Scientist: A loop proline, touched by both chains of our antibody Fv, marks this site on the target, a DNA methylase adenine-specific domain-containing protein.

The target is: MKRDFALIKPNAETGEHEVMTITLFDNPTEADMAARAIYGATAYAKESSQYDVQLPAIVKEGTFYNYKMKELRGEDGKLSFVRVGETPAEYIPTPAEQIAELKKRNEELEEVLDQLVLKSLGGA

The starting Fv is: VH: QVQLVESGGGVVQPGRSLRLSCAASGFTLSIYEMHWVRQAPGKGLEWVAIIWFNEILIYYADSVKGRFTISRDNSKNTLHLQMNSLRAEDTAIYYCAREGSIDFSSMKNGEKPVWGQGTTVTVSS VL: QSVLTQPPSVSEAPRQRVTISCSGSSSNSRRVTVNWYQQFPGKAPKLLIYYSFPRLSGVSDRFSGSKSGTSASLAISGLQSEDEAYYYCAASRNSGSYMVFGGGTKLTVL

Backbone model:
Amino acid sequence: MKRDFALIKPNAETGEHEVMTITLFDNPTEADMAARAIYGATAYAKESSQYDVQLPAIVKEGTFYNYKMKELRGEDGKLSFVRVGETPAEYIPTPAEQIAELKKRNEELEEVLDQLVLKSLGGA
Amino acid sequence: QVQLVESGGGVVQPGRSLRLSCAASGFTLSIYEMHWVRQAPGKGLEWVAIIWFNEILIYYADSVKGRFTISRDNSKNTLHLQMNSLRAEDTAIYYCAREGSIDFSSMKNGEKPVWGQGTTVTVSS
Amino acid sequence: QSVLTQPPSVSEAPRQRVTISCSGSSSNSRRVTVNWYQQFPGKAPKLLIYYSFPRLSGVSDRFSGSKSGTSASLAISGLQSEDEAYYYCAASRNSGSYMVFGGGTKLTVL
Repeated sequence: MKRDFALIKPNAETGEHEVMTITLFDNPTEADMAARAIYGATAYAKESSQYDVQLPAIVKEGTFYNYKMKELRGEDGKLSFVRVGETPAEYIPTPAEQIAELKKRNEELEEVLDQLVLKSLGGA
Repeated sequence: QVQLVESGGGVVQPGRSLRLSCAASGFTLSIYEMHWVRQAPGKGLEWVAIIWFNEILIYYADSVKGRFTISRDNSKNTLHLQMNSLRAEDTAIYYCAREGSIDFSSMKNGEKPVWGQGTTVTVSS
Repeated sequence: QSVLTQPPSVSEAPRQRVTISCSGSSSNSRRVTVNWYQQFPGKAPKLLIYYSFPRLSGVSDRFSGSKSGTSASLAISGLQSEDEAYYYCAASRNSGSYMVFGGGTKLTVL
């Protein structure tokens, strides 16, 4: 089953690891080879299937960040987009992870309910 | 100037084959993502296929998978679409398109997407 | 089917503003970029907005794109009769197709 991979190129001038594109590969090795073949020897791939990566984006300290853009009026009076920062790409849990989290929360809720029942019986 | 010119369209019967060509000028095809996109009469745009940089990555729309083959000839700077087992629903104008790039330093200076004028394929008995 | 939903048509008076929506609501699929194309009858599509943000050189500043989550919009202000055309959004998705187009929106200038 193919998964989404970001192909990443370090920018030598800024030091930023720029996400050049996102597309499907069978495995990480195939994705890495494609990244280097397309963008050069310093390029690499990072699986992005569980992150809401929105181009333009970067990888910083192993984490995807999406640019935060603002439309501003320039000195010439024309509107342009300016980068004002970046925000971490939101994590997207797998269905299995969502099920596991719901089971954990259900167990915690049952514990809270048990404690409330015990408290009611003791106070009653 | 950057230009894409499609050719090879025509009228064919169902079940037959046709080969489209897209000649590129002003840039080197082999270093870009190249697409075929089609538009049936009175309908919207439908993506058909992509061939990426030096044929590392090739994908097809489900509607054409197994019947169409995208390829390119770097020596002639041309993109091709081999269309086999043609069906009436393949009737459309076929465009070739070059994907653009992002220039993070200015966001405005990247190389722009380019589309050809299209070539018409009609599949009818 | 298309995973990008656009209204089939919109109309507005000259000099007014219109917004064309593009929604990825057919699944929880992720979109990487959103481009906008203008198409006049009998002509090839023309790219207006690339990667949801910058306008291309030669595109009027009356056109602007925006994106929020799985939704994108094209806004056209100061409507003129020459804006009457079909408008398509296009985005990548992670379900086995590299690119998908919206169904298109016919803009009529009243």

Numbering is sequential along each chain, with H: for heavy, L: for light and no prefix for the target. Where does the Fv sit?

Colleague: CDR-H3 and CDR-L2 meet at that proline, P56, while CDR-H2 covers helix residues A37 and I38 and the strand around T23. Every structure and binding outcome here is computed, not measured. Each variant is compared with the best design so far, the reference.

Scientist: Is the H:I102→F/H:S105→Q/L:R31→K variant predicted to bind worse than the start?

Colleague: No, it is predicted to be equivalent, so the reference stays. H:F102 reaches P56, where isoleucine has no steady contact, but H:M107 leaves that proline, perhaps cancelling the gain. H:Q105 only grazes E13, and L:K31, like arginine, grazes Q54.

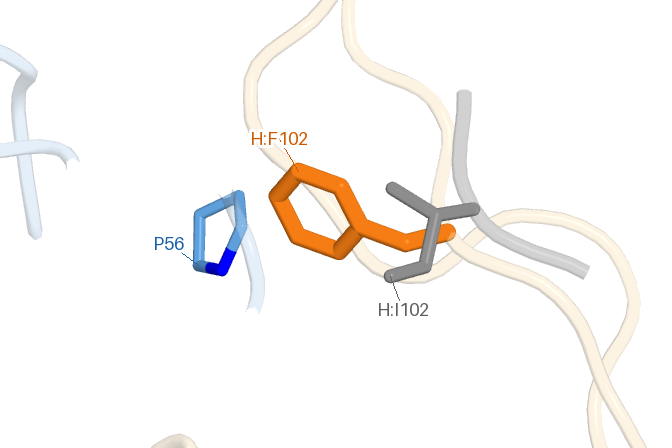
H:I102→F beside P56, with the old side chain gray, the new one orange and the target blue. Throughout, dashed lines are the polar contacts of just the one model drawn; the description keeps to bonds found in a majority of the models.

Scientist: With H:F53→W/H:L57→D/L:P54→S, would the complex be more or less stable?

Colleague: Less stable, by prediction. In the reference, H:F53 rests on A37 and I38, H:L57 on T23 and F25, and L:P54 brushes F81. Aspartate may suit that largely nonpolar patch poorly, but the variant cannot be placed reliably, so its contacts are unknown.

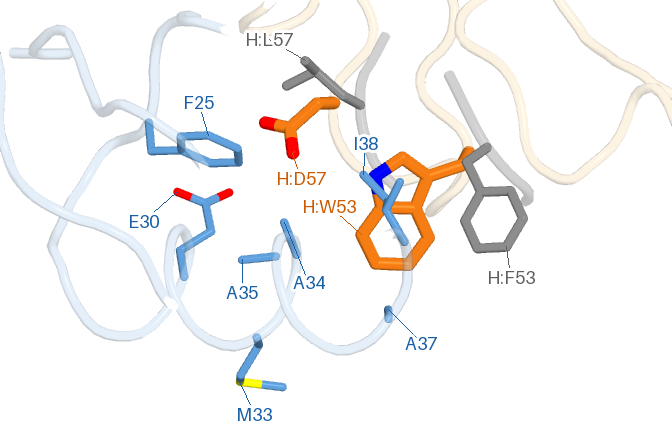
H:F53→W/H:L57→D laid onto the reference pose, near F25, A34, A37 and I38.

Scientist: Say what H:F53→W/H:Y59→V/L:R30→Q/L:F53→H does to the interaction.

Colleague: It loosens the predicted interaction, again without a trustworthy pose. Besides altering H:F53, it puts at risk hydrogen bonds from H:Y59 and L:R30 to the backbones of L24 and S49, and L:F53's packing against P56, M69 and F81. No single change can be blamed.

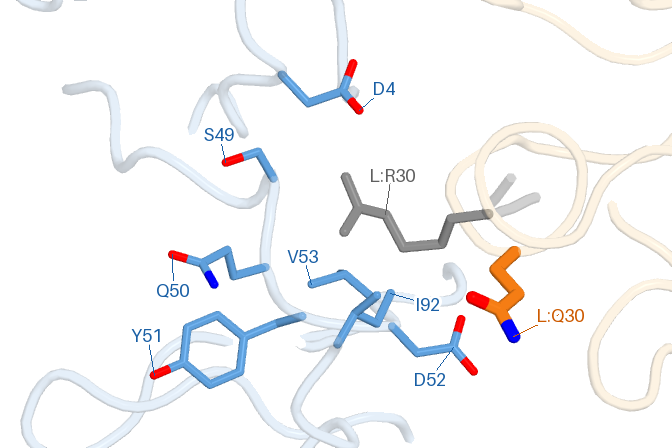
L:R30→Q near D4, S49, D52 and I92.

Scientist: Does H:I31→D/H:W52→F/H:I102→F/H:M107→A bind worse than the reference?

Colleague: No, it is predicted to bind better and becomes the reference. H:F102 now lies against P56 and Y67, H:A107 meets R83 instead of P56, and L:R30 gains I92. H:F52 only skims T21 and I38, where tryptophan covers those plus L7 and T23. H:31, in CDR-H1, has no steady contact either way. Aromatic rings stack well on proline, but H:F102 also appears in the first variant, so any benefit may depend on its companions.

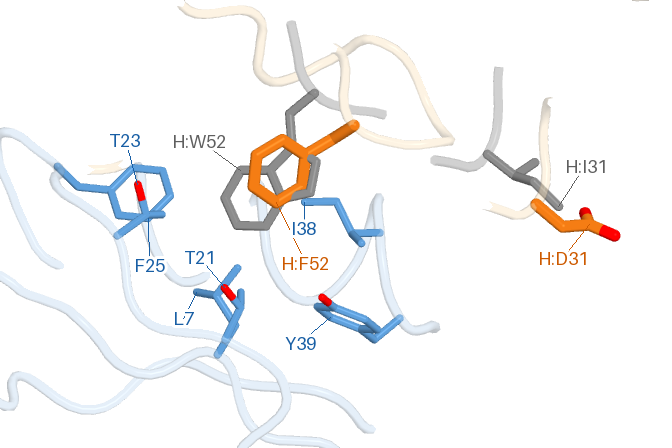
H:W52→F/H:I31→D with L7, T21, T23 and I38.

Scientist: Would H:K108→Q, in CDR-H3, make the complex more or less stable?

Colleague: More stable in the prediction, and it is carried forward. Lysine hardly reaches F81, whereas glutamine hydrogen-bonds to its backbone. An amide is a good partner for exposed strand backbone, which probably explains the gain.

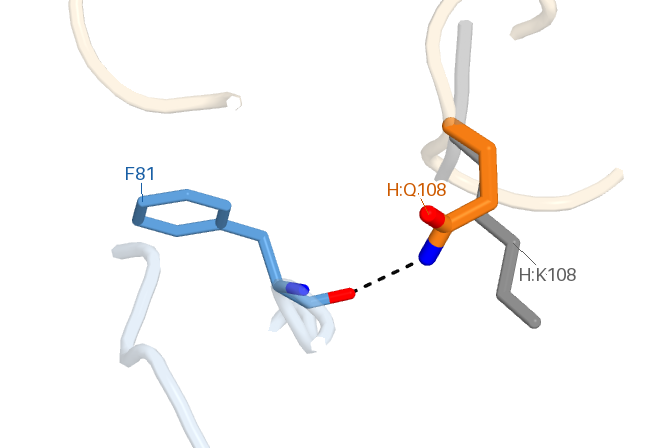
H:K108→Q beside F81.

Scientist: What does H:F53→P/H:I56→V/H:K112→M do to the interaction?

Colleague: It tightens the modelled interaction, and all three are kept. H:P53 retains I38, H:V56 adds A34 to A37 and I38, and H:F52 settles onto I38, though L:P54 eases off F81. H:112 makes no steady contact before or after. Compact side chains may fit this alanine-rich helix face more closely, but the changes are not separated.

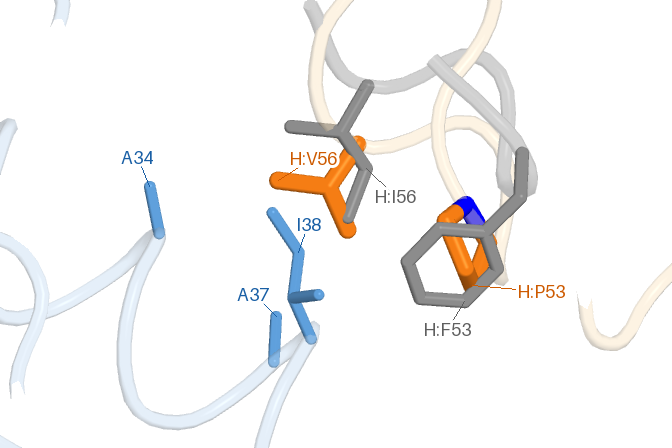
H:I56→V/H:F53→P with A34, A37 and I38.

Scientist: Is the L:T33→K variant worse at binding?

Colleague: No, predicted binding is about the same, and the reference keeps threonine. Both residues lean on L55 from CDR-L1, and the added charge finds no partner.

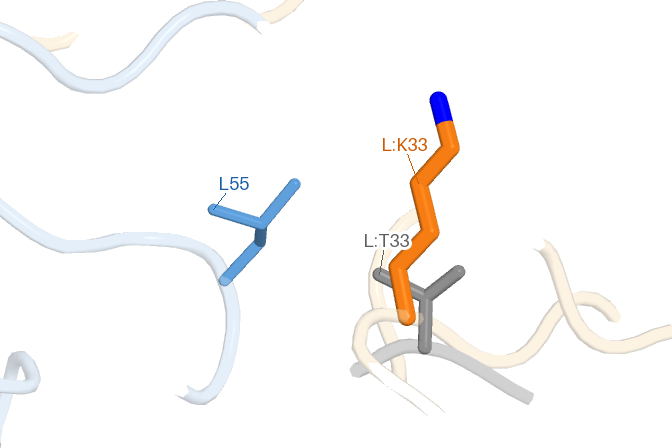
L:T33→K beside L55.

Scientist: If H:S105→Q/L:R31→K/L:P54→F went in, would the complex be more or less stable?

Colleague: More stable, as computed, making this the reference. L:F54 covers M69 and F81, a hydrophobic patch that proline merely brushes at F81. H:Q105 trades serine's faint touch on T14 for a hydrogen bond to E13, L:K31 skims D52 as well as Q54, and H:F104 gains P56. The first two changes appear in an earlier neutral variant, which hints at L:F54, but the background differs.

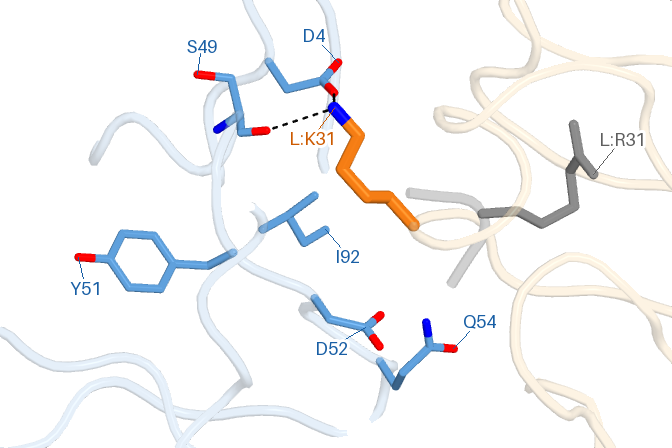
L:R31→K near D4, D52 and Q54.

Scientist: Say what H:E55→D/H:M112→D/L:K31→R/L:R93→G does.

Colleague: It loosens the predicted interaction. In CDR-L3, L:R93 forms a salt bridge with D4 and lies against I22, and glycine does neither. H:N54 also loses its bond to the A37 backbone, and H:F104 loses P56. Neither H:55 nor H:112 engages the target steadily, and L:31 stays marginal, so losing L:R93 is the likeliest cause.

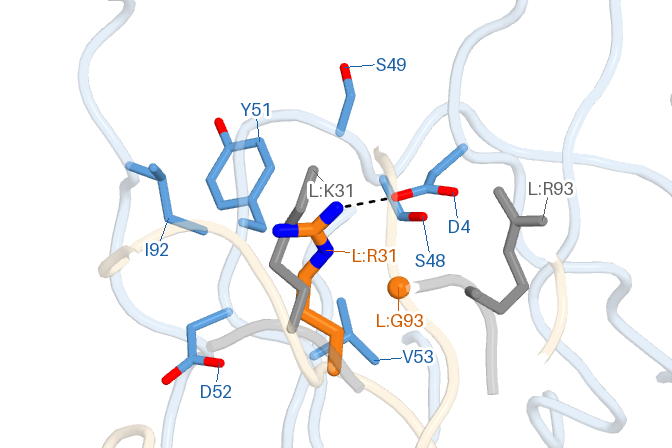
L:K31→R/L:R93→G near D4, S49 and D52.

Scientist: Is H:F52→L/H:L57→F/L:R55→Y worse at binding than the reference?

Colleague: Yes, it is predicted to be far worse. L:Y55 exchanges the E71 salt bridge for packing on L79 and F81. H:F57 keeps F25 and A34 but meets E30 instead of I38, while H:L52 still touches I38. New contacts from H:E33 to T21 and from H:Y59 to K2 and L24 do not compensate. Either the lost charge pair or the altered helix fit could be responsible.

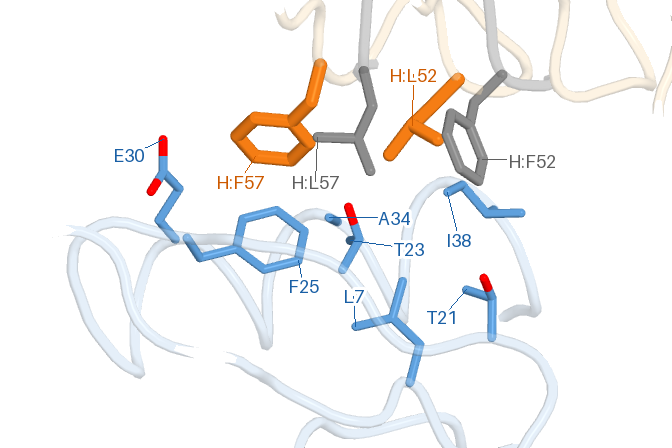
H:L57→F/H:F52→L with F25, E30, A34 and I38.

Scientist: With L:R93→W alone, is the complex more or less stable?

Colleague: Much less stable, by prediction. Tryptophan preserves the I22 contact but cannot form the D4 salt bridge, and H:Y59 loses its bond to the L24 backbone. Packing alone is apparently not enough here.

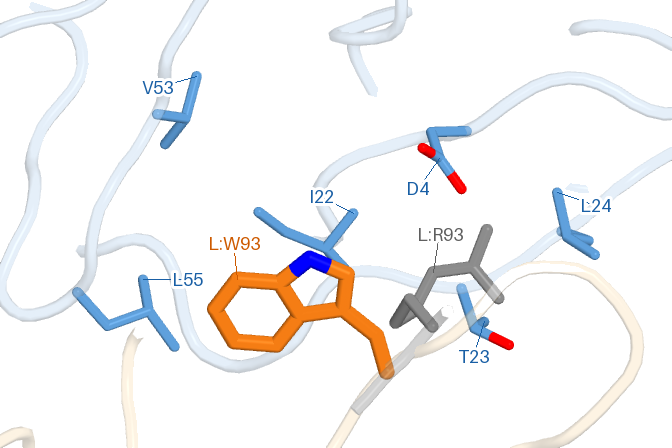
L:R93→W with D4, I22 and L24.

Scientist: What does L:R30→G/L:Y51→N/L:R93→K do to the interaction?

Colleague: It greatly loosens the modelled interaction, and the pose shifts. L:G30 gives up I92, which L:S29 picks up. L:N51 bonds to the L55 backbone instead of covering L55 and P56. L:K93, though still positive, leaves D4, bonding to the I22 backbone and lying along I22 and T23. H:F102 loses P56 and Y67, and H:Q108 its bond to F81, so the damage is hard to assign.

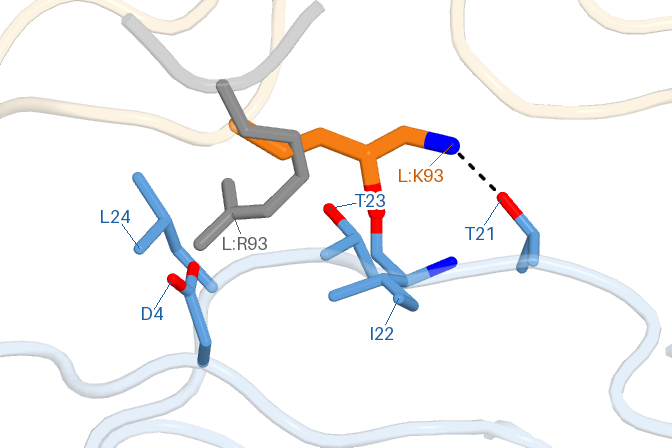
L:R93→K with D4, I22 and T23.

Scientist: Does H:F104→W/L:K31→S/L:F53→G bind worse?

Colleague: Yes, predicted binding is worse. L:G53 keeps only a faint touch on F81, where phenylalanine spans P56, M69 and F81. H:W104 swaps I58 for V19 while holding E18, P56 and Y67. L:S31 gains hydrogen bonds to D52 and Q54, and L:F54 reaches P56, but the missing ring plausibly outweighs these.

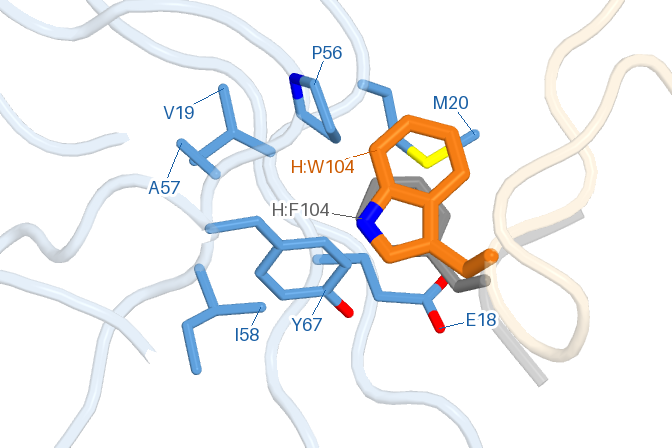
H:F104→W among E18, V19, P56, I58 and Y67.

Scientist: Would L:Y51→F leave the complex more or less stable?

Colleague: Far less stable in the prediction. Both rings sit against L55 and P56, and L:F54 even gains P56. Only a hydroxyl is removed, and the contacts do not explain the drop.

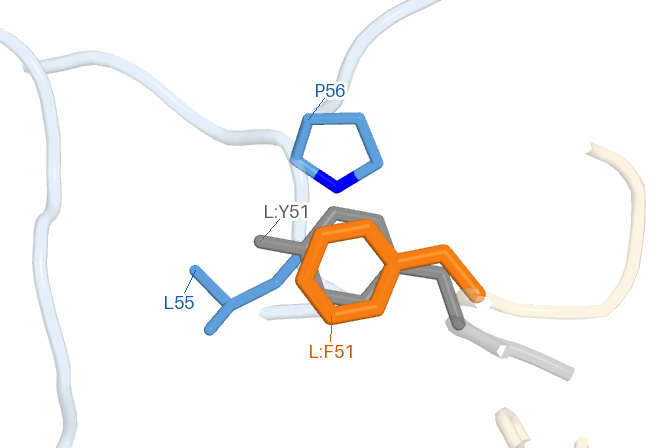
L:Y51→F beside L55 and P56.

Scientist: Which design is best overall?

Colleague: The one combining H:I31→D/H:W52→F/H:F53→P/H:I56→V/H:I102→F/H:S105→Q/H:M107→A/H:K108→Q/H:K112→M with L:R31→K/L:P54→F. It is predicted to bind far better than the start, with a confidently modelled interface.

Its sequence is: VH: QVQLVESGGGVVQPGRSLRLSCAASGFTLSDYEMHWVRQAPGKGLEWVAIIFPNEVLIYYADSVKGRFTISRDNSKNTLHLQMNSLRAEDTAIYYCAREGSFDFQSAQNGEMPVWGQGTTVTVSS VL: QSVLTQPPSVSEAPRQRVTISCSGSSSNSRKVTVNWYQQFPGKAPKLLIYYSFFRLSGVSDRFSGSKSGTSASLAISGLQSEDEAYYYCAASRNSGSYMVFGGGTKLTVL

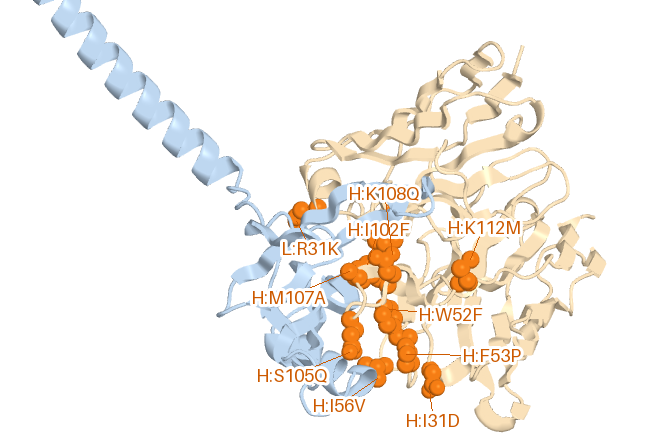
The whole final complex, with the target pale blue, the binder pale orange and side chains that differ from the start as orange spheres.

Scientist: What does this target want from a binder?

Colleague: The predictions favor aromatic rings around P56, from H:F102, H:F104, L:Y51 and L:F53, with L:F54 extending over M69 and F81. On the helix, they favor compact nonpolar residues at H:53, H:56 and H:57, alongside H:F52. Polar anchors accompany this packing: L:R93 pairs with D4 and L:R55 with E71, while H:Q105 bonds to E13, and H:Q108 and H:Y59 bond to target backbone.

The clearest warnings, from single changes, are against removing the L:Y51 hydroxyl and trading L:R93 for neutral bulk. Combined changes also caution against glycine or lysine at L:93, stripping the L:F53 ring, replacing L:R55 or H:L57, and putting tryptophan at H:53.